# Changing an antibody Fv against a RelE/ParE family toxin

The target is a bacterial type II toxin-antitoxin system RelE/ParE family toxin.

Target sequence: MPLLPIEFLPDAIAEAREAHQWYAQRSESAAERFMDELDVAIEAIQRSPERMAAYLHGTQRYLLKRFPYVIVFRVTGELIQVIAVAHGRQRPGYWQRRAK

Starting Fv, numbered sequentially along each chain: VH: QVQLPESGPRLVKPSETLSLTCSVSGESISRSRYYWTWIRQHPGKGLEWIGNINYKGNTNYSPSLKTRLTISIDTSKNQFYLRLNSATAADTAVYYCARALKFTLGKGVFFDLEPVWGQGTTVTVSS VL: DIVMTQSPLSLPVTPGEPASISCRSSQSPPDRIESLLRDWYLQKPGQSPQLLIYLVSIRASGVPDRFSGSGSGTYFTLKISRVEAEDVGVYYCMQNAQGRFTFGQGTKVEIK

Co-folded model of the target and the binder:
């Protein structure tokens, strides 16, 4: 079975960018590790999306290992859609309107 | 903490090669996600992207400058360089080095020109 | 080559009034991701350029909410709902295509 394509919503792109910038202002090595973990998350989600934990509003989640971030996504037919790159201090489900 | 001072001759004669150095401090230039970037700003005019290079030496050049342009990198010195051959008065500008972050988000490739810019160095091309 | 054309190139304003700057690219973007790679920069006098808006409409951190961006296809707009004296400088639109950046000519905003 071919892997499903993955697409980030614009707001999720912005969140990943903002997270990287926040870490880069403090530690370039932390910023690099954040991006490495994001790449690992994308690969893991694409490889086995069905094994990822259920989450709010019909989504699934992937928790980053060393960073307080959650990758919120859903599978819509033949596409994996990343809804949010959410910091753990954000209100749960703040991205709800993005997940139609 | 990351700083990108530009250096090189402030005056270049027409037909000669304009050469600048960007010295990266506060981090390694060898980080795989960064593209090290040259941008210039003409007197009383706008910004113009020149080109970039990553730690492996892969480059992207502005089409308008490509035939005269070489960007290179020396990871052992934590520096990258700009060479622009056959300088003319039109090359008079403030030259900035800057850092761009490469994102690979699924099949999409995204480059982010971060707020990490050098202070700029003025180069005048005049006889 | 893609050309980014800004209008107007000079914009004298009175503080408290709105301002609008448009940007047109010479080519349609090839895909959905590239259609979102439209940024706005401000260069205040004596400073390096700073990012205001990215992904067409998202304000960069610390940018006041009087700045907004919109647009699609080849036409993009930056709006300032009420210009303040600190908003003077040169505004640039920018397109990113596979790590190649193209800036507009700049719009100089200054107080009347």
């Amino acid at each position: 079975m071919p892997l499903l394509p993955i697409e980030f919503l614009p707001d999720a792109i912005a969140e990943a960018r903002e997270a990287h910038q926040w870490y880069a202002q403090r530690s370039e090595s932390a910023a690099e590790r954040f991006m490495d973990e994001l790449d690992v998350a994308i690969e893991a989600i694409q490889r086995s999306p069905e094994r990822m934990a259920a989450y709010l509003h019909g989504t699934q989640r992937y928790l980053l290992k060393r960073f307080p971030y959650v990758i919120v996504f859903r599978v819509t037919g033949e596409l994996i859609q990343v809804i949010a790159v959410a910091h753990g201090r954000q209100r749960p489900g703040y991205w709800q309107r993005r997940a139609k | 903490q990351v700083q990108l001072p530009e250096s090189g001759p402030r005056l270049v004669k027409p037909s000669e090669t304009l050469s600048l150095t960007c010295s990266v401090s506060g981090e390694s230039i060898s980080r795989s996600r960064y593209y090290w970037t040259w941008i210039r700003q003409h007197p009383g005019k706008g910004l113009e992207w020149i080109g970039n290079i990553n730690y492996k030496g892969n480059t992207n050049y502005s089409p308008s400058l490509k035939t005269r342009l070489t960007i290179s990198i020396d990871t052992s010195k934590n520096q990258f360089y700009l060479r622009l051959n056959s300088a003319t008065a039109a090359d008079t500008a403030v030259y900035y080095c800057a850092r761009a972050l490469k994102f690979t988000l699924g099949k999409g490739v995204f480059f982010d020109l971060e707020p990490v810019w050098g202070q700029g160095t003025t180069v005048t091309v005049s006889s | 080559d893609i050309v980014m054309t800004q209008s107007p190139l000079s914009l004298p304003v009175t503080p408290g009034e709105p301002a609008s700057i448009s940007c047109r690219s010479s080519q349609s973007p090839p895909d959905r991701i590239e259609s979102l790679l439209r940024d706005w920069y401000l260069q205040k006098p004596g400073q390096s350029p700073q990012l205001l808006i990215y992904l067409v409409s998202i304000r960069a951190s610390g940018v006041p909410d009087r700045f907004s961006g919109s647009g699609s296809g080849t036409y993009f707009t930056l709006k300032i709902s009420r210009v303040e004296a600190e908003d003077v400088g040169v505004y640039y639109c920018m397109q990113n295509a596979q790590g190649r950046f193209t800036f507009g000519q700049g719009t100089k905003v200054e107080i009347k």

All structures and binding outcomes here are computed predictions rather than measurements.

## Heavy-chain Arg99Asn

Q: Heavy-chain Arg99, in CDR-H3, forms a salt bridge with the target's Glu28. What happens to binding in the Arg99Asn mutant?

A: It likely goes down, so the starting design stays. Asn99 makes no steady contact, and heavy-chain Tyr34 loses its hydrogen bond to Glu28. Heavy-chain Arg31 picks up a salt bridge there, but apparently cannot make up for the losses.

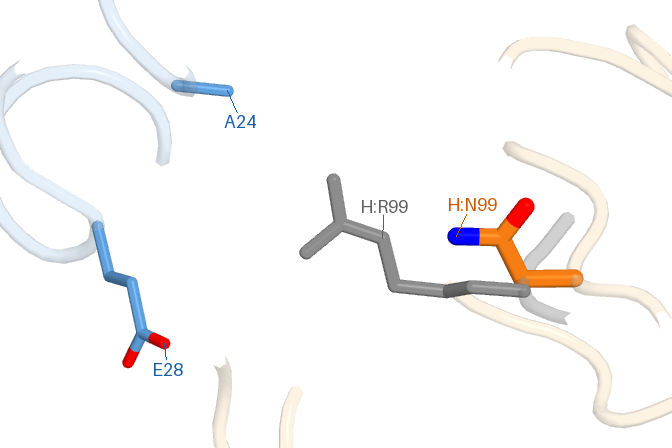
Heavy-chain Arg99Asn near the target's Ala24 and Glu28, with the old side chain gray, the new one orange and target residues blue. Each close-up shows one of several predicted models, with close polar atoms joined by dashes; a bond that most other predictions lack is treated as absent in the text.

## Heavy-chain Glu27Lys

Q: Heavy-chain Glu27, in CDR-H1, rests against the target's Glu28, which has the same charge. Is Glu27Lys likely to make the binder stickier?

A: No, binding is likely unchanged, and Glu27 stays. Lys27 turns the repulsion into a salt bridge, while heavy-chain Tyr34 stops touching the target's His20. The gain and loss may cancel.

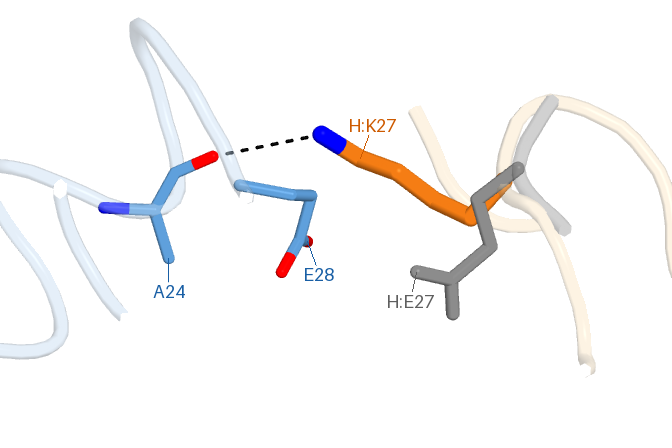
Heavy-chain Glu27Lys near the target's Ala24 and Glu28, with the old binder laid onto the new pose.

## Heavy-chain Phe103Met

Q: Heavy-chain Phe103, in CDR-H3, sits against the target's helical residues Ala16, Arg17 and Met35. Does Phe103Met hurt binding?

A: No, it is predicted to help, and this becomes the best design so far. Met103 still touches Arg17 and Met35, and heavy-chain Lys107 gains a backbone hydrogen bond with the target's Ile6. A flexible hydrophobic side chain may fit here more easily than a rigid ring.

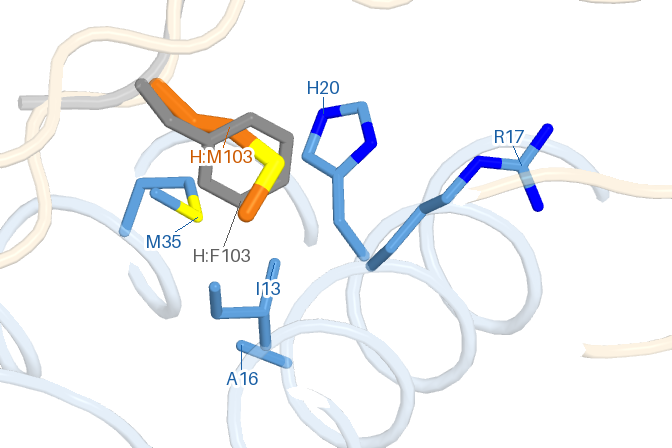
Heavy-chain Phe103Met among the target's Ile13, Ala16, Arg17, His20 and Met35.

## Heavy-chain Pro115Leu

Q: Heavy-chain Pro115, in CDR-H3, only grazes the target's Gln21. What happens to binding with Pro115Leu?

A: It likely falls, so proline stays. Leu115 has no steady contact, and the hydrogen bonds from heavy-chain Tyr34 and Lys107 to the target's His20 and Ile6 disappear. Proline restricts the backbone, so it may help shape the loop.

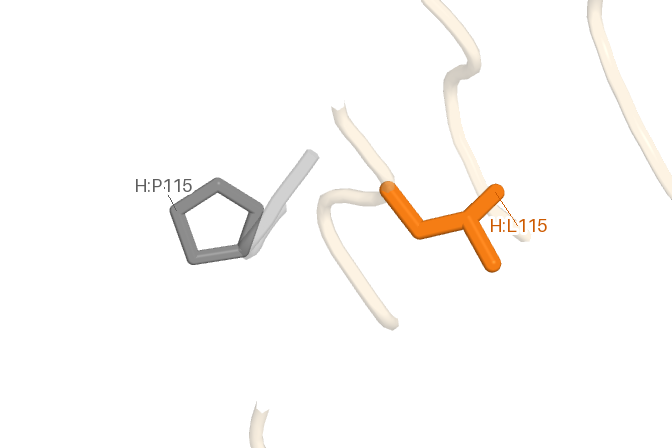
Heavy-chain Pro115Leu, with the old binder laid onto the new pose and no target residue close enough to draw.

## Heavy-chain Gly106Ala + light-chain Leu55Gln

Q: Heavy-chain Gly106, in CDR-H3, brushes the target's Ile6, Phe8 and Ile42. Light-chain Leu55, in CDR-L2, lies against the target's Ile13 and Ala14. Is this pair of changes likely to make the binder stickier?

A: No, likely far less sticky, and both are dropped. The mutant has no reliably predicted pose, so its contacts cannot be read. Alanine could crowd the loop, or polar glutamine could suit the hydrophobic patch poorly, but the two effects cannot be separated.

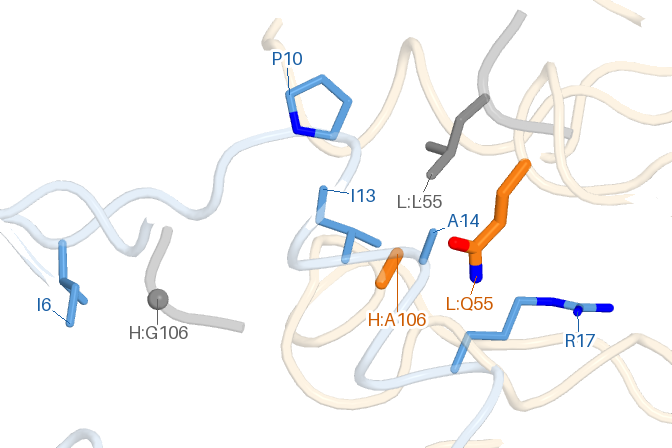
Light-chain Leu55Gln + heavy-chain Gly106Ala laid onto the earlier design's pose, near the target's Ile6, Pro10, Ile13, Ala14 and Arg17.

## Heavy-chain Phe110Ile

Q: Heavy-chain Phe110, in CDR-H3, presses on the target's Ile13. Does Phe110Ile hurt binding?

A: No, predicted binding is essentially unchanged, and Phe110 stays. Ile110 also covers Ile13, though heavy-chain Leu105 and Lys107 lose contacts. An aromatic ring seems unnecessary here.

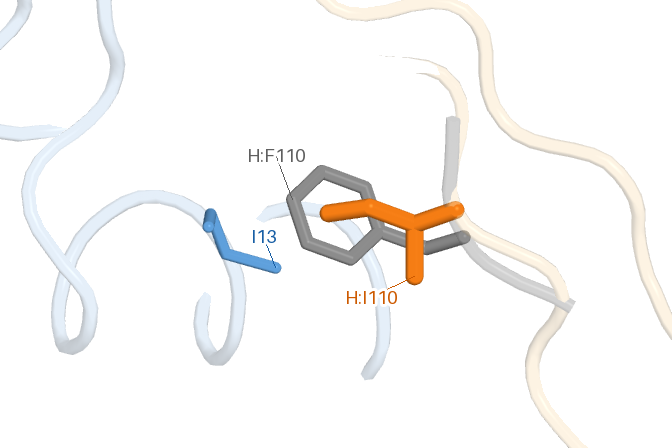
Heavy-chain Phe110Ile beside the target's Ile13.

## Light-chain Leu55Ser

Q: Light-chain Leu55 covers the target's Ile13 and Ala14. What happens to binding in the Leu55Ser mutant?

A: It likely drops sharply, so leucine stays. Ser55 hydrogen-bonds to the target's Arg17 but leaves both nonpolar residues. That bond seems a poor trade for hydrophobic packing, which also makes the earlier glutamine a suspect.

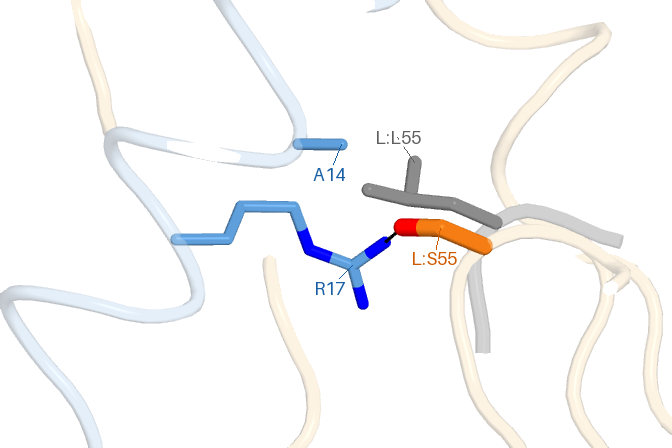
Light-chain Leu55Ser near the target's Ala14 and Arg17, with the old binder laid onto the new pose.

## Heavy-chain Tyr34Trp

Q: Heavy-chain Tyr34, in CDR-H1, both packs against and hydrogen-bonds to the target's His20 and Glu28. Is Tyr34Trp likely to make the binder stickier?

A: No, likely much less sticky, and tyrosine stays. Trp34 keeps only the packing against His20. The larger ring lacks tyrosine's hydroxyl and probably cannot bridge the two polar residues.

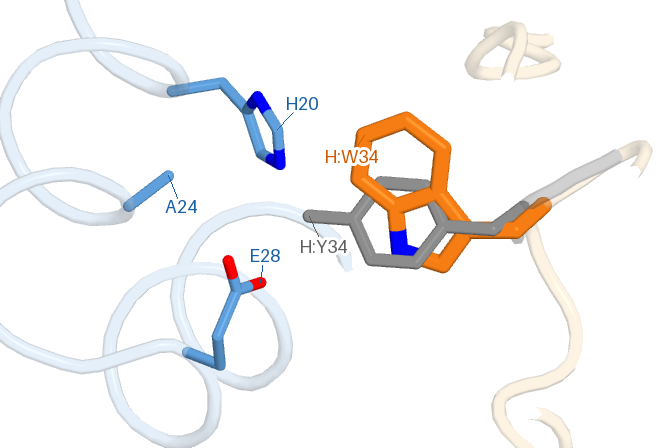
Heavy-chain Tyr34Trp near the target's His20, Ala24 and Glu28.

## Heavy-chain Leu101Ser

Q: Heavy-chain Leu101, in CDR-H3, leans on the target's His20. Does Leu101Ser hurt binding?

A: Yes, the predicted loss is large, so leucine stays. Ser101 makes no steady contact, and heavy-chain Tyr34 also lets go of His20. Leucine's bulk probably both covers the histidine and supports the tyrosine.

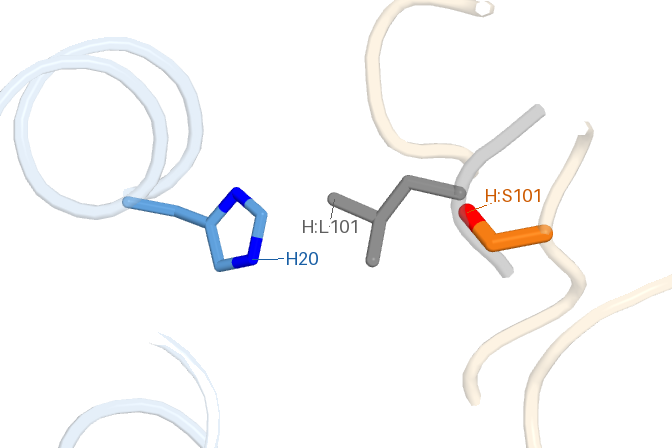
Heavy-chain Leu101Ser beside the target's His20.

## Heavy-chain Asp112Leu

Q: Heavy-chain Asp112, in CDR-H3, lies against the target's Arg17 and forms a salt bridge with it. What happens to binding with Asp112Leu?

A: It likely goes up, giving a new best design so far. Leu112 still packs against Arg17, and the pose shifts. Heavy-chain Arg31 now hydrogen-bonds to the target's Ala24 backbone, heavy-chain Arg33 reaches the target's His20 and Glu32, and heavy-chain Glu27 leaves the like-charged Glu28. The benefit may come from this repositioning, or from leucine suiting arginine's long hydrocarbon stem.

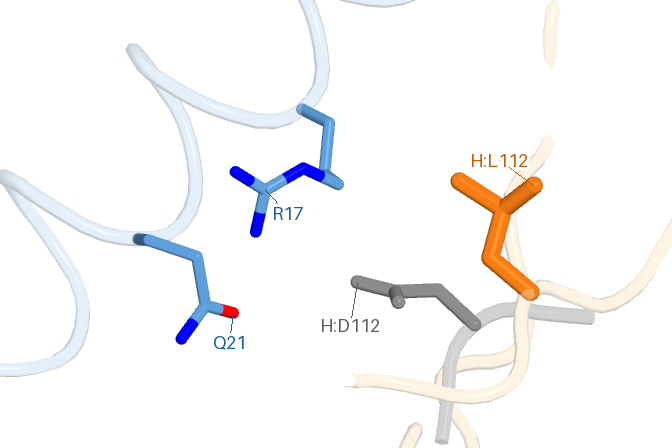
Heavy-chain Asp112Leu near the target's Arg17 and Gln21.

## Heavy-chain Ser32Leu + Leu112Ile

Q: Heavy-chain Ser32, in CDR-H1, skims the target's Glu28 and Glu32, while heavy-chain Leu112 rests on the target's Arg17. Is Ser32Leu + Leu112Ile likely to make the binder stickier?

A: No, binding likely stays put, and neither change is kept. Leu32 touches Glu32 and makes a backbone hydrogen bond to Glu28, while Ile112 stays on Arg17. Heavy-chain Thr104 loses its hydrogen bond to the target's Asp39, which may offset the gains.

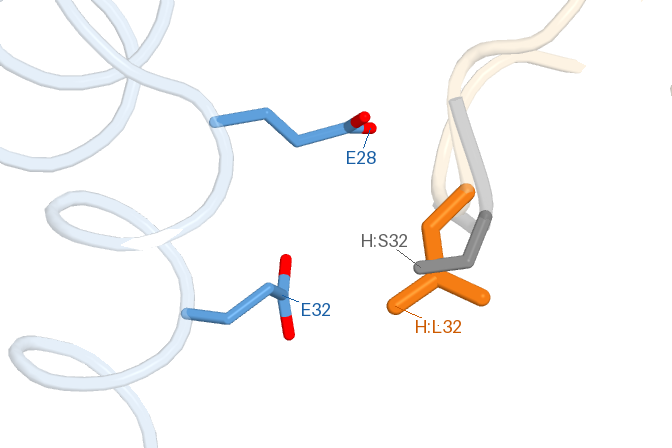
Heavy-chain Ser32Leu near the target's Glu28 and Glu32.

## Light-chain Arg100Leu

Q: Light-chain Arg100, in CDR-L3, has no lasting contact with the target. Does Arg100Leu hurt binding?

A: No, predicted binding stays about the same, and arginine remains. Leu100 makes no steady contact either, so the position probably lies outside the interface.

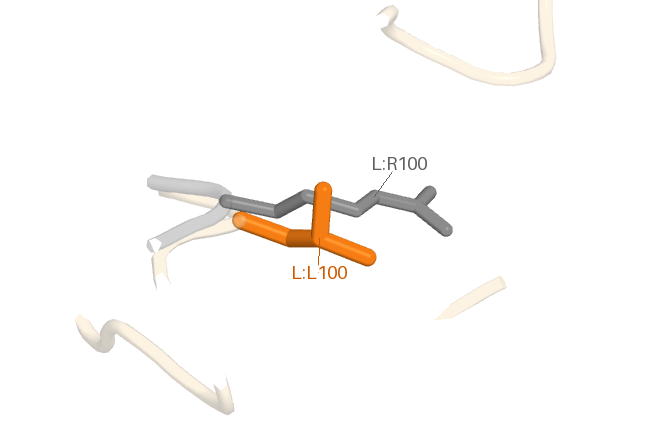
Light-chain Arg100Leu, with no target residue close enough to draw.

## Heavy-chain Phe110Ser

Q: Heavy-chain Phe110 still covers the target's Ile13. What happens to binding in the Phe110Ser mutant?

A: It likely falls a long way, so phenylalanine stays. Ser110 loses Ile13, and new salt bridges from heavy-chain Arg33 to the target's Asp36 and Asp39 do not compensate. Since isoleucine is tolerated here, the position seems to need hydrophobic bulk.

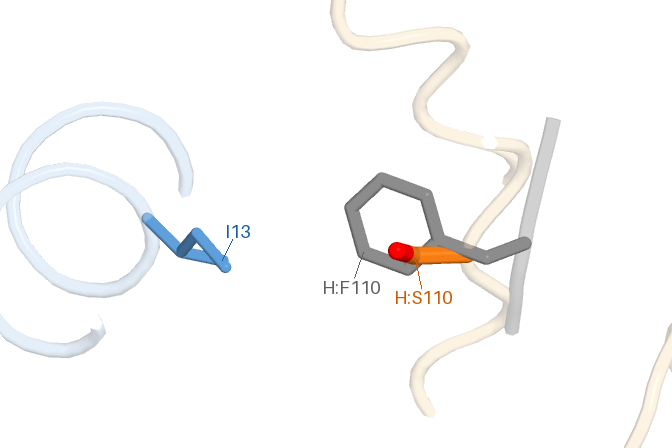
Heavy-chain Phe110Ser beside the target's Ile13.

## Heavy-chain Gly108Phe + light-chain Leu55Val

Q: Heavy-chain Gly108, in CDR-H3, has no steady target contact, and light-chain Leu55 sits on the target's Ile13 and Ala14. Is this pair of changes likely to make the binder stickier?

A: Yes, likely stickier, and both enter the best design so far. Phe108 packs against Ile6 and Phe8 on a target strand, while Val55 touches the target's Pro10 and Ile13. Covering more nonpolar surface is a plausible reason, though neither change can be credited alone.

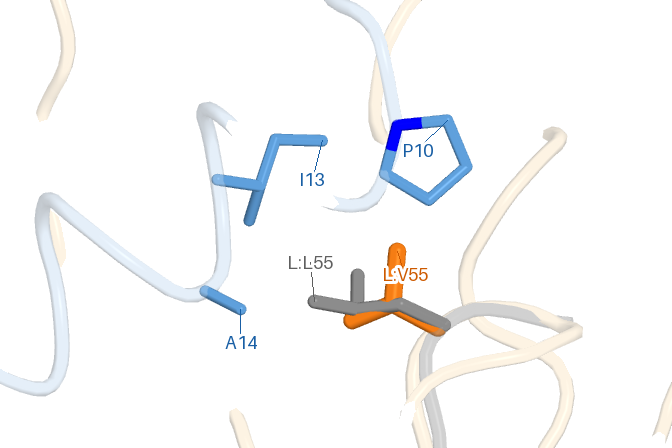
Light-chain Leu55Val near the target's Pro10, Ile13 and Ala14.

## Heavy-chain Ser32Tyr + Gly106Pro

Q: Heavy-chain Ser32 lightly touches the target's Glu28 and Glu32, and the heavy-chain Gly106 backbone now hydrogen-bonds to the target's Asp39. Does Ser32Tyr + Gly106Pro hurt binding?

A: Yes, it is predicted to hurt badly, and both are dropped. Tyr32 touches Glu32 and hydrogen-bonds to the target's Asp36, but heavy-chain Arg33 loses its salt bridge to Glu32. Pro106 meets the target's Ile42 and Glu43, yet has no backbone NH to offer Asp39. Either change could be responsible.

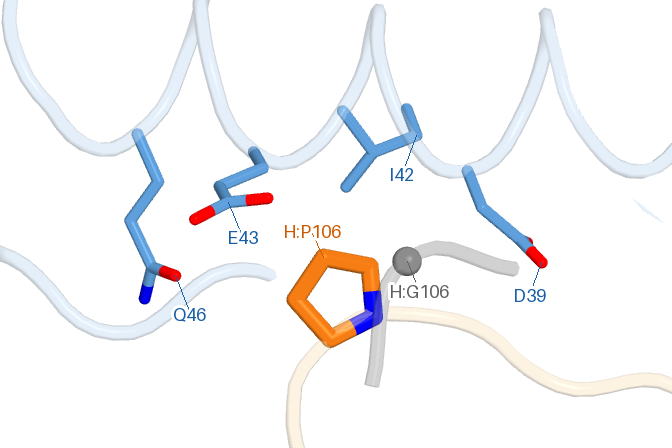
Heavy-chain Gly106Pro near the target's Asp39, Ile42, Glu43 and Gln46.

## Heavy-chain Met103Trp

Q: Heavy-chain Met103 nestles against the target's Ala16, Arg17 and Met35. What happens to binding with Met103Trp?

A: It likely goes down, so methionine stays. Trp103 keeps those contacts and adds the target's His20, but the pose shifts. Heavy-chain Arg31 loses its bonds to the target's Ala24 and Glu28, and heavy-chain Glu27 again approaches Glu28. As with phenylalanine, a bulky ring seems to fit less well.

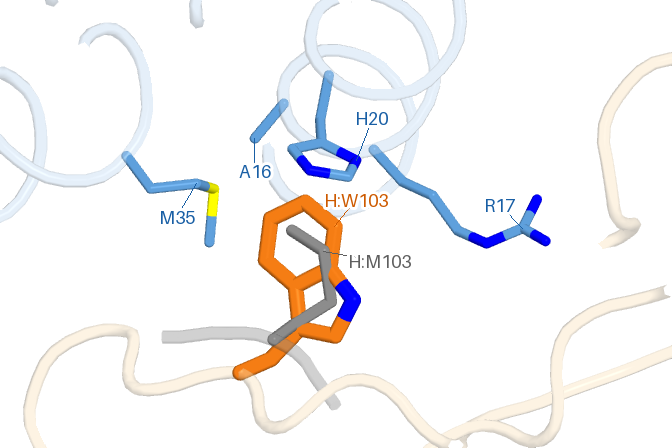
Heavy-chain Met103Trp among the target's Ala16, Arg17, His20 and Met35.

## The overall best design

The best design carries heavy-chain Phe103Met + Gly108Phe + Asp112Leu and light-chain Leu55Val. It is predicted to bind far better than the start, with a confidently modelled interface.

Final sequence: VH: QVQLPESGPRLVKPSETLSLTCSVSGESISRSRYYWTWIRQHPGKGLEWIGNINYKGNTNYSPSLKTRLTISIDTSKNQFYLRLNSATAADTAVYYCARALKMTLGKFVFFLLEPVWGQGTTVTVSS VL: DIVMTQSPLSLPVTPGEPASISCRSSQSPPDRIESLLRDWYLQKPGQSPQLLIYVVSIRASGVPDRFSGSGSGTYFTLKISRVEAEDVGVYYCMQNAQGRFTFGQGTKVEIK

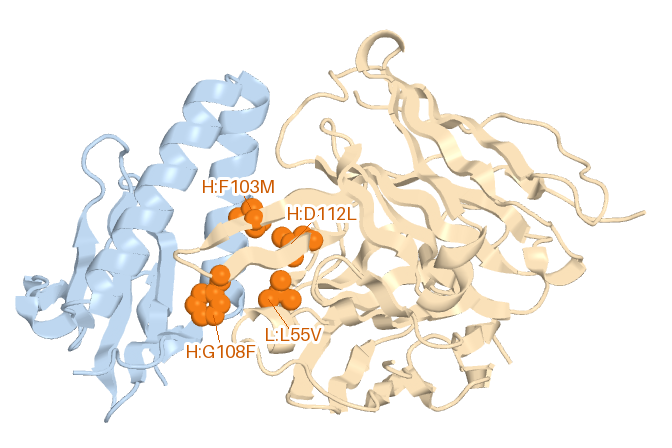
The whole final complex, with the target pale blue, the binder pale orange and the changed side chains as orange spheres.

## What this target wants from a binder

The predictions favor hydrophobic cover for the target's Ile6, Phe8, Pro10, Ile13 and Ala14. Heavy-chain Leu105, Phe108 and Phe110 supply it with light-chain Ile33, Tyr54, Val55 and Ile58. Heavy-chain 110 accepts phenylalanine or isoleucine, and light-chain 55 appears to accept leucine or valine.

Around the target's Arg17, His20 and Met35, they favor medium-sized nonpolar side chains: heavy-chain Leu101, Met103 and Leu112.

Polar contacts complete the modelled interface. Heavy-chain Arg31, Arg33 and Glu114 pair with the target's Glu28, Glu32 and Arg17 respectively, and light-chain Arg32 with its Glu7. Heavy-chain residues 104 to 106 hydrogen-bond to the target's Asp39.

The predictions favor keeping heavy-chain Tyr34, Arg99 and Pro115, and probably Gly106, though it is only changed in pairs. They argue against serine at heavy-chain 101 or 110 or light-chain 55, against aromatic rings at heavy-chain 103, and against trading hydrophobic packing for an extra hydrogen bond or salt bridge.